# Substitutions in a helical minibinder against a Roseivirga DUF3592 protein

The target, a DUF3592 domain-containing protein from Roseivirga or one domain of it: MSKKNVKREKLYLIVIVLFLIGYPTWKYFLKTQKKDYTVGEITGYFTPVRLGTSAVFLYSVNGIEYEGTLSLKSFELKPEVGMMYIVEYAERNDGKYGEIRPDLRLREKVNEIPKSGWDELPANLKFYSN

The starting minibinder: LIALIIDYFYYYKDYRETRYWIREQRQPLAQARRQGPAGAERVRRYSRNLRRNQRHLRQLERRLRQLARQIRRALRRALQ

Folding the sequences together gives this model.
Amino acid sequence: MSKKNVKREKLYLIVIVLFLIGYPTWKYFLKTQKKDYTVGEITGYFTPVRLGTSAVFLYSVNGIEYEGTLSLKSFELKPEVGMMYIVEYAERNDGKYGEIRPDLRLREKVNEIPKSGWDELPANLKFYSN
Amino acid sequence: LIALIIDYFYYYKDYRETRYWIREQRQPLAQARRQGPAGAERVRRYSRNLRRNQRHLRQLERRLRQLARQIRRALRRALQ
Repeated sequence: MSKKNVKREKLYLIVIVLFLIGYPTWKYFLKTQKKDYTVGEITGYFTPVRLGTSAVFLYSVNGIEYEGTLSLKSFELKPEVGMMYIVEYAERNDGKYGEIRPDLRLREKVNEIPKSGWDELPANLKFYSN
Repeated sequence: LIALIIDYFYYYKDYRETRYWIREQRQPLAQARRQGPAGAERVRRYSRNLRRNQRHLRQLERRLRQLARQIRRALRRALQ
């Protein structure tokens, strides 16, 4: 009885310690990943059951088109179809899992977008201030 | 019974929102069509999303009808 409780306590402590080490290590790895940027366009909306409405955006990397979503609540102003935003993705993912930046809405069409994206946002890009 | 009624209202809310966004997307799609070949890629992209929402709307309608039948059956049992 006492030995079983001590073994369970040791097991719980081992799990907690592994989580305390593993979680920060994983978060640090994600933080240090090199990022690339491209332009995405709002192409529509979708309302999953009980999850509220999300804006749907499309972007392309190396000839492959990707789709992402972001809740309308994450935008300060309602995104409309045709609006363009910066999409950020980890370089190692090669375009997959891009995250739209609702704070980085482009004021005008970007003429030259590299197929592999930018490793830094060009200084000549113009954004809405809201 | 109460759980069924609550589920019905959640699906009905999603149905109305999906219907609203389908209506909101028709003007941008029509504008893209008026641009001719220059708007062809936008027509493809916007149409794909519109068709997905129309399918979703039909799925929500089916689920609402199913829930309505379940609620009706539960009410008949309670009133016997």

The binder lays two helices against the target. Helix 1 meets a target loop running from Thr47 to Thr53, along with Tyr45, Leu72, Lys78 and Val81. Helix 2 crosses the target's strands, where Thr43, Phe46 and Leu58 lie near the acidic Glu41, Glu65 and Glu67.

All structures and binding effects here are computed, not measured, and may be mistaken. Each step makes substitutions in the reference, the best design so far, and is compared with it.

## Step 1. Asp14Gln/Asn53Lys

Binder Asp14 touches target Val49 and hydrogen-bonds to the backbone of target Arg50, while binder Asn53 bonds to the backbone of target Tyr45. By the model, the variant is far less likely to bind. No reliable complex emerges. Longer side chains may overshoot these backbone partners, but the two effects cannot be separated.

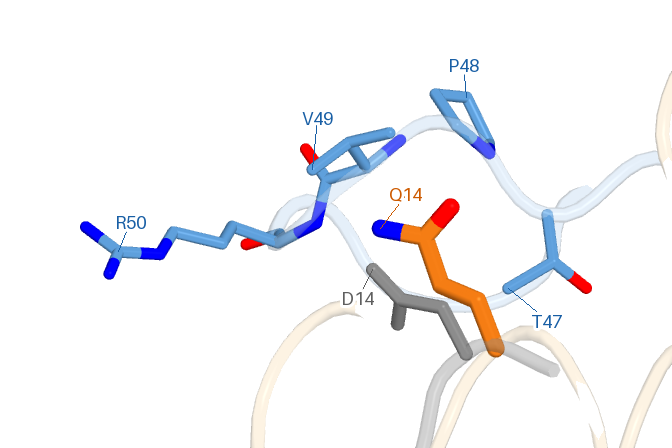
Asp14Gln overlaid on the reference pose near target Val49 and Arg50, with the old side chain gray, the new one orange and target residues blue. In every panel, a dashed line is a polar contact in that particular model; the description keeps to bonds found in a majority of the models.

## Step 2. His56Arg/Arg63Leu

Binder His56 rests on target Phe46 and bonds to the backbone of target Thr47; binder Arg63 has no lasting partner. The pair is expected to hurt greatly, and the binder's placement becomes uncertain. Losing the histidine's fit is a plausible cause, though position 63 may contribute.

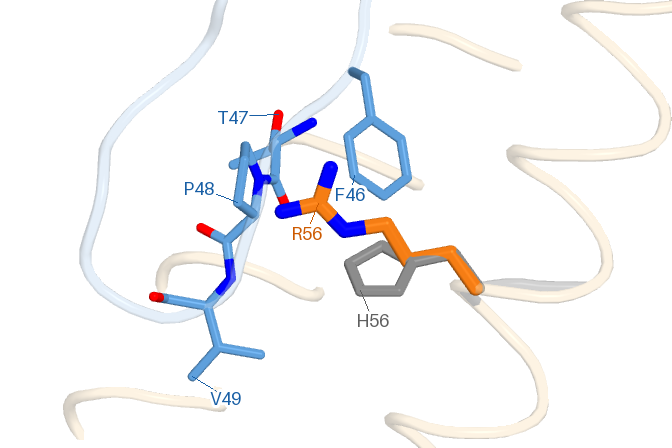
His56Arg overlaid on the reference pose near target Phe46 and Thr47.

## Step 3. Asp14Asn

An amide of similar size replaces the binder carboxylate that bonds to the backbone of target Arg50. Even alone, this makes binding much less likely in the model. With no dependable pose to inspect, we can only infer that this loop contact is sensitive to hydrogen-bonding geometry.

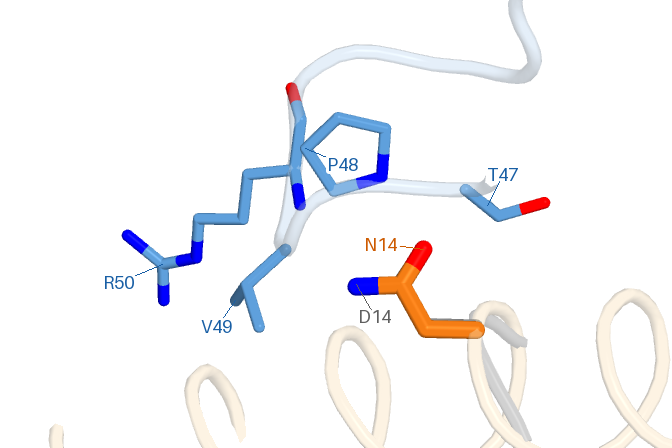
Asp14Asn overlaid on the reference pose near target Val49 and Arg50.

## Step 4. Asp14Ala/Arg52Pro

Asp14 is substituted together with binder Arg52, which lies against target Phe46 and forms a salt bridge with target Glu67. A large loss is predicted, and the model settles on no arrangement. Alanine's side chain cannot hydrogen-bond, and proline tends to break a helix; either could be responsible.

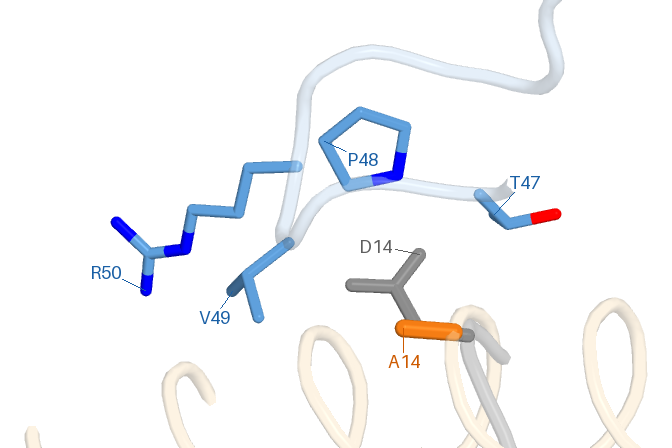
Asp14Ala overlaid on the reference pose near target Val49 and Arg50.

## Step 5. Pro28Ala

Binder Pro28, in helix 1, sits against target Val81. Alanine here is expected to hurt. It still touches Val81, so the contacts do not explain the loss; proline's ring may fit better or help shape the helix.

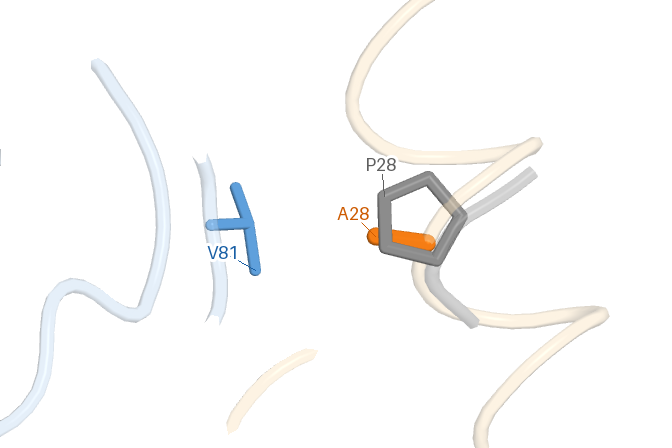
Pro28Ala beside target Val81.

## Step 6. Tyr46Leu

Binder Tyr46 hydrogen-bonds to target Glu41 and packs against it and target Thr43 and Val81. The leucine variant is much less likely to bind, by the model, and its position is uncertain. Leucine keeps the hydrophobic character but lacks the flat ring and hydroxyl that probably suit this partly polar patch.

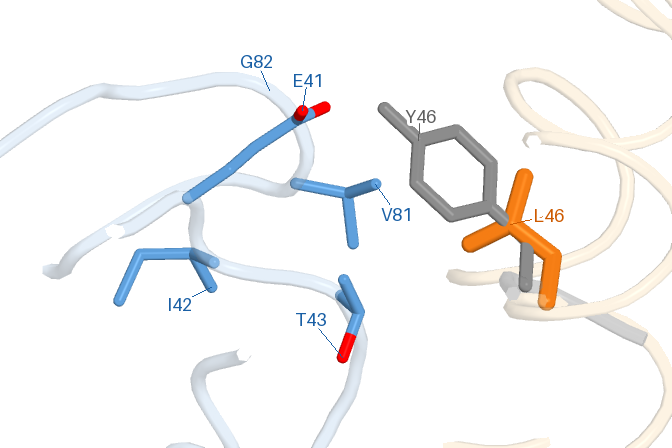
Tyr46Leu with target Glu41, Thr43 and Val81.

## Step 7. Arg45Glu

Binder Arg45 forms salt bridges with target Glu41 and Glu65 and lies along target Thr43 and Leu58. Reversing its charge is expected to hurt severely. No trustworthy pose remains, presumably because a carboxylate between two acids turns attraction into repulsion.

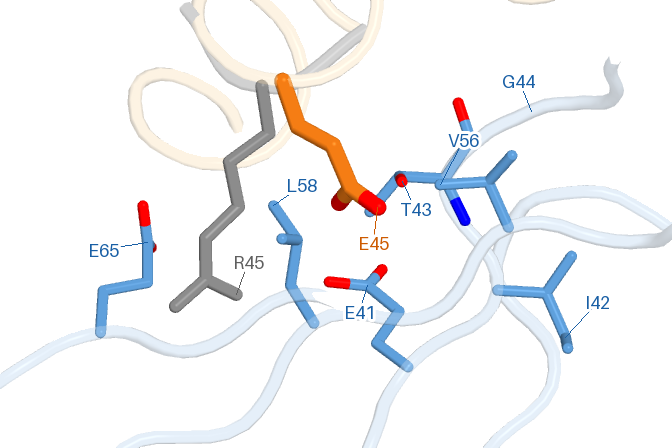
Arg45Glu overlaid on the reference pose near target Glu41, Thr43, Leu58 and Glu65.

## Step 8. Asp14Ser/Arg23Ala

Serine replaces Asp14 at the target's Val49–Arg50 loop, and alanine replaces binder Arg23, which makes no persistent target contact. The model finds binding far less likely and cannot place the binder with confidence. The pairing leaves the cause open, since a residue outside the interface can still influence the fold.

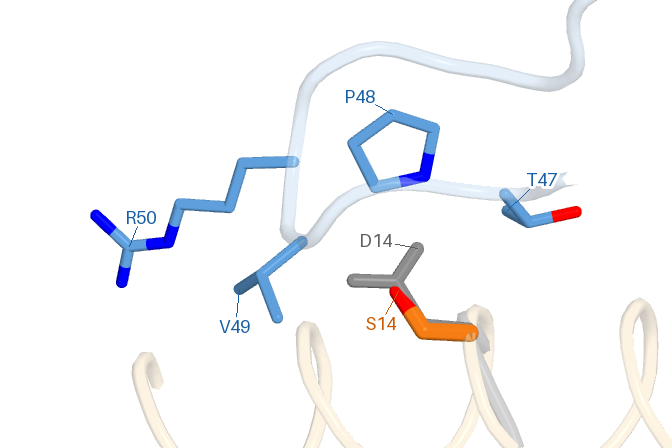
Asp14Ser overlaid on the reference pose near target Val49 and Arg50.

## Step 9. Glu17Asp/Gln25Ile

Binder Glu17 touches target Thr47 and bonds to target Thr53, while binder Gln25 bonds to the backbone of target Thr43. This variant is far more likely to bind, by the model, and becomes the reference, carrying both substitutions forward.

Both old hydrogen bonds disappear. Asp17 still touches Thr47, and Ile25 only grazes target Thr43, Gly44 and Val81. Elsewhere, binder Trp21 gains a hydrogen bond to target Thr47, and binder Arg48 a salt bridge with target Glu67. The shorter side chains may let the helices settle better, but neither can be credited alone.

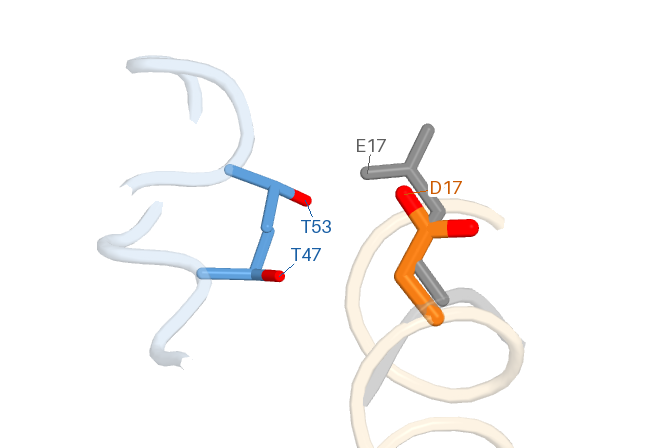
Glu17Asp with target Thr47 and Thr53.

## Step 10. Tyr10Asp

Binder Tyr10 lies against target Arg50. Aspartate leaves the predicted likelihood of binding about the same, and the reference stands. A salt bridge with Arg50 replaces the ring contact, apparently an even trade.

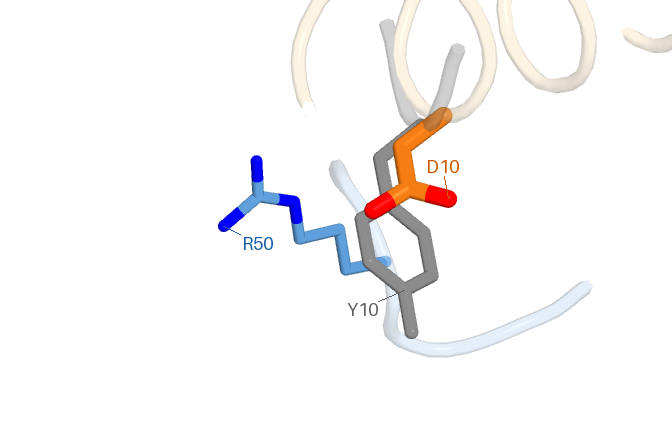
Tyr10Asp beside target Arg50.

## Step 11. Glu24Ser

Binder Glu24 forms a salt bridge with target Lys78. Its replacement is expected to hurt badly. Serine merely brushes target Tyr45, which suggests that this position needs the reach and charge to engage the lysine.

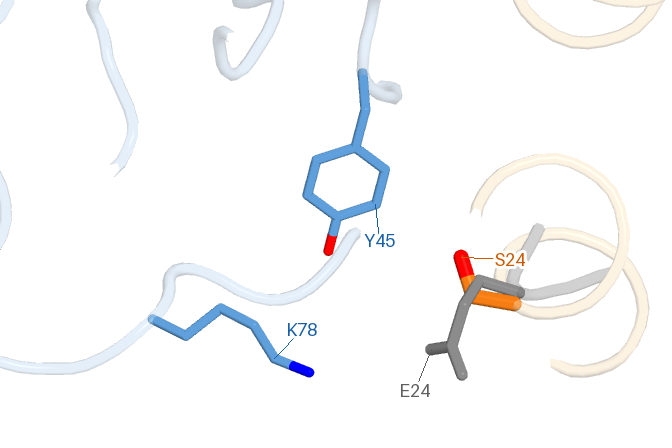
Glu24Ser with target Tyr45 and Lys78.

## Step 12. Tyr10Ser

The binder ring resting on target Arg50 now gives way to a small hydroxyl side chain. Binding is about as likely as before, by the model, so tyrosine stays. Ser10 hydrogen-bonds to Arg50, which seems to accept several kinds of partner from this position.

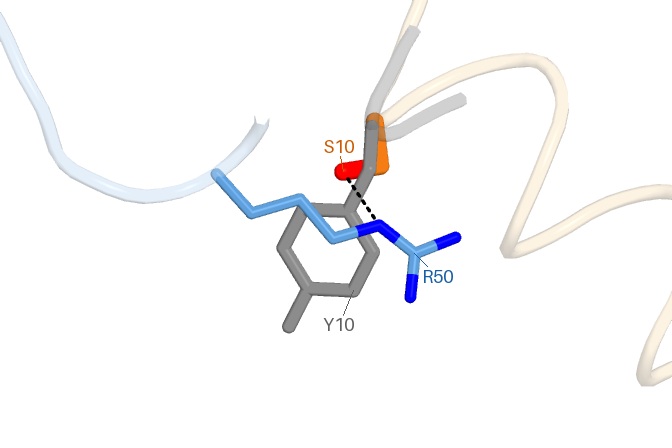
Tyr10Ser beside target Arg50.

## Step 13. Asp7Trp/Tyr46Leu

Binder Asp7 forms a salt bridge with target Arg50, and Tyr46 bonds to target Glu41. Together the substitutions are expected to hurt greatly. Trp7 lies against Arg50, while Leu46 keeps target Thr43 and Val81 but loses Glu41. Binder Ile25 gains contact with target Tyr45, yet the Trp21 and Arg48 interactions acquired in step 9 vanish. Given step 6, leucine could explain the result, leaving the effect of Trp7 unknown.

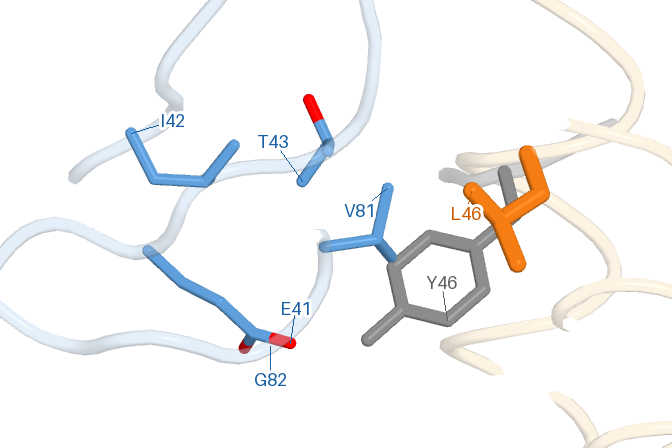
Tyr46Leu with target Glu41, Thr43 and Val81.

## Step 14. Tyr11Trp/His56Val

Binder Tyr11 covers target Val49, and His56 engages target Phe46 and the Thr47 backbone. The model rates this variant much less likely to bind. Trp11 keeps its partner, whereas Val56 loses the hydrogen bond and scarcely reaches Phe46. That points to position 56 without clearing the tryptophan.

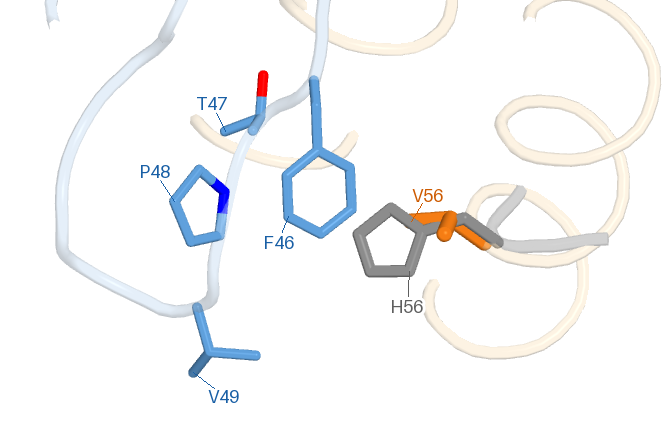
His56Val with target Phe46 and Thr47.

## Step 15. Pro28Phe/His56Gln

Phenylalanine replaces Pro28 against target Val81, and glutamine replaces His56 at target Phe46 and Thr47. The combination is expected to do considerable harm. Both new residues keep the old contacts, but binder Asp17 leaves target Thr47 and binder Tyr46 no longer packs against target Glu41. A subtle shift in seating may be involved, caused by either substitution.

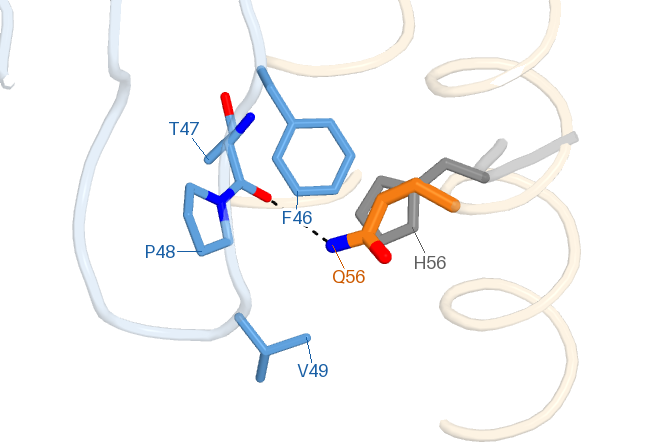
His56Gln with target Phe46 and Thr47.

## Step 16. Pro28Ser

Pro28, the binder's contact with target Val81, becomes small and polar. Binding is far less likely, by the model. Serine still meets Val81, but target Thr47 loses its contact with binder Asp17 and its hydrogen bond with binder Trp21. These distant losses suggest that proline helps position helix 1.

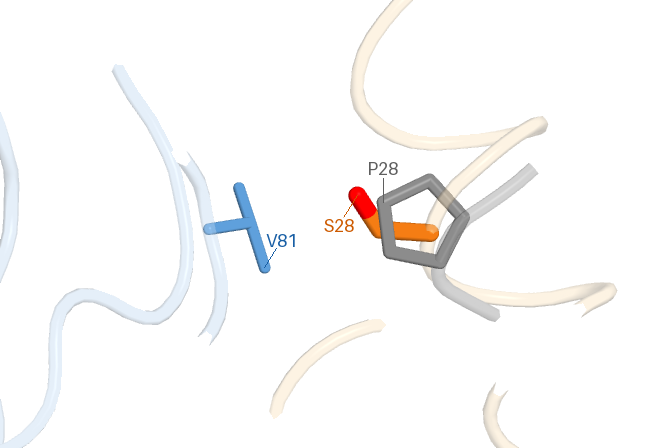
Pro28Ser beside target Val81.

## Step 17. Trp21Thr/Asn49Gly

Binder Trp21 nestles among target Tyr45, Thr53, Leu72 and Lys78 and bonds to target Thr47 and Thr53. Binder Asn49 touches target Gly44 and bonds to the backbone of target Tyr45. Replacing both is expected to hurt severely, and no convincing complex forms. Threonine probably cannot fill the indole's space, while glycine removes a hydrogen bond and may loosen helix 2; their shares are unknown.

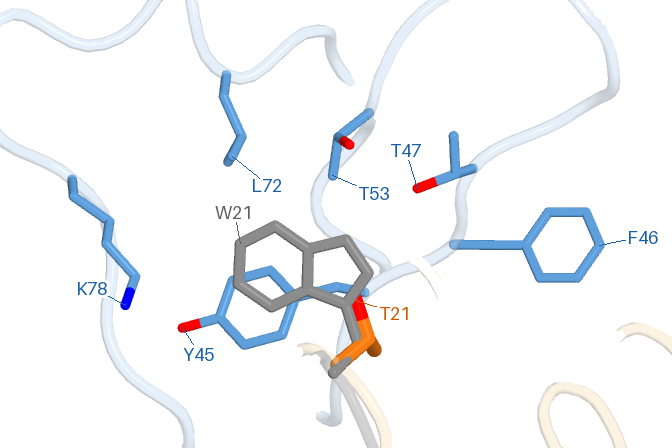
Trp21Thr overlaid on the reference pose near target Tyr45, Thr47, Thr53, Leu72 and Lys78.

## Step 18. Arg45Tyr/Arg52Tyr

Binder Arg45 pairs with target Glu41 and Glu65, and binder Arg52 with target Glu67. With two tyrosines, the design is much less likely to bind in the model, which finds no secure placement. Aromatic rings could offer packing, but probably cannot replace positive charge over this acidic surface.

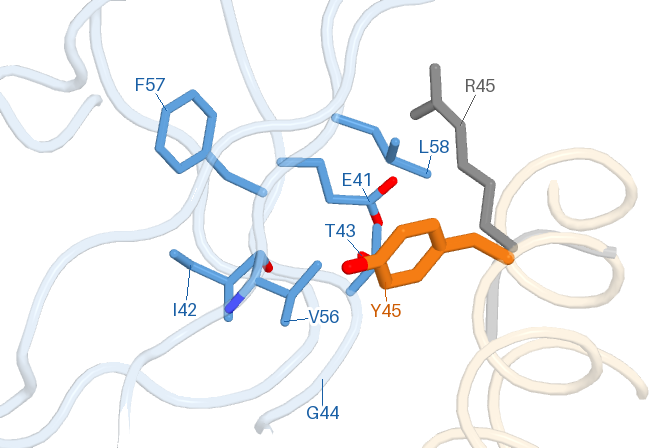
Arg45Tyr overlaid on the reference pose near target Glu41, Thr43 and Leu58.

## Step 19. Asp14Ser

In the current reference, Asp14 touches target Thr47 and Val49 and bonds to the backbone of target Arg50. Serine is expected to help, and the variant becomes the reference.

Ser14 keeps Val49 and bonds to the Thr47 backbone instead. Binder Asn49 gains contact with target Thr43, while binder Trp21 loses its bond to target Thr53. The short hydroxyl may suit the loop as the binder now sits. The contrast with step 8 could reflect Arg23Ala there, the step 9 substitutions here, or both.

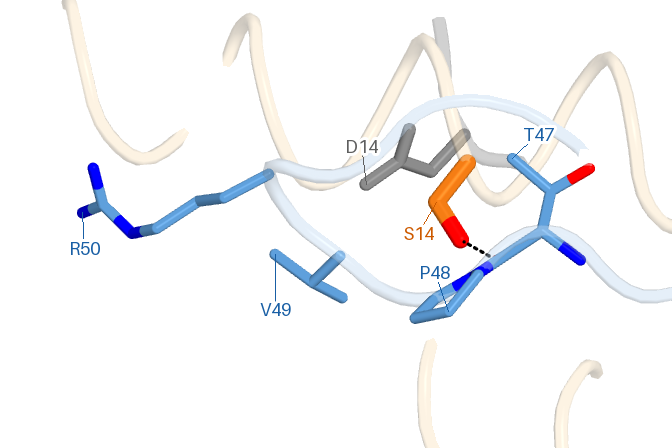
Asp14Ser with target Thr47, Val49 and Arg50.

## What the target asks of a binder

The best design carries Asp14Ser/Glu17Asp/Gln25Ile and, by the model, is far more likely to bind than the starting one.

Its sequence: LIALIIDYFYYYKSYRDTRYWIREIRQPLAQARRQGPAGAERVRRYSRNLRRNQRHLRQLERRLRQLARQIRRALRRALQ

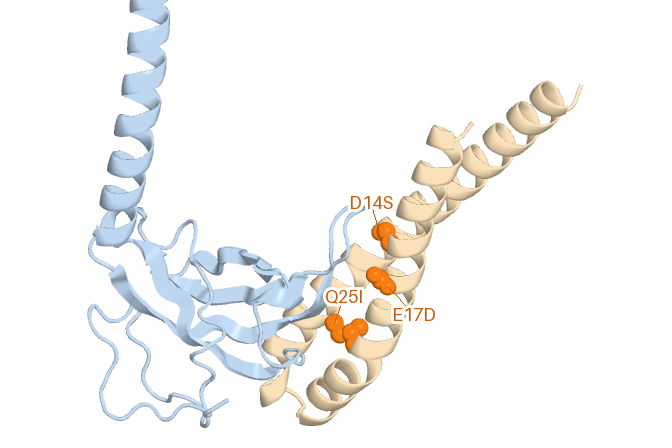
The final complex, with the target pale blue, the binder pale orange and side chains that differ from the start as orange spheres.

On binder helix 1, the predictions favor an acid at 24 for target Lys78 and proline at 28 beside target Val81. At the target loop, they favor serine at 14, in combination with Asp17 and Ile25. Trp21 appears to be a central anchor, though it is never replaced alone. Position 10 tolerates tyrosine, aspartate or serine facing target Arg50.

On binder helix 2, they favor arginine at 45 against target Glu41 and Glu65, and tyrosine at 46 for both packing and hydrogen bonding. Arg48 and Arg52 add charge pairs, while Asn49, Asn53 and His56 bond to the target backbone. The case for keeping these five rests only on contacts or paired substitutions.

The predictions argue against an acid at binder position 45, leucine at 46, serine at 24, and replacing Pro28. Asparagine at 14 also fares poorly in the starting design, so chemical similarity alone is a weak guide at this loop.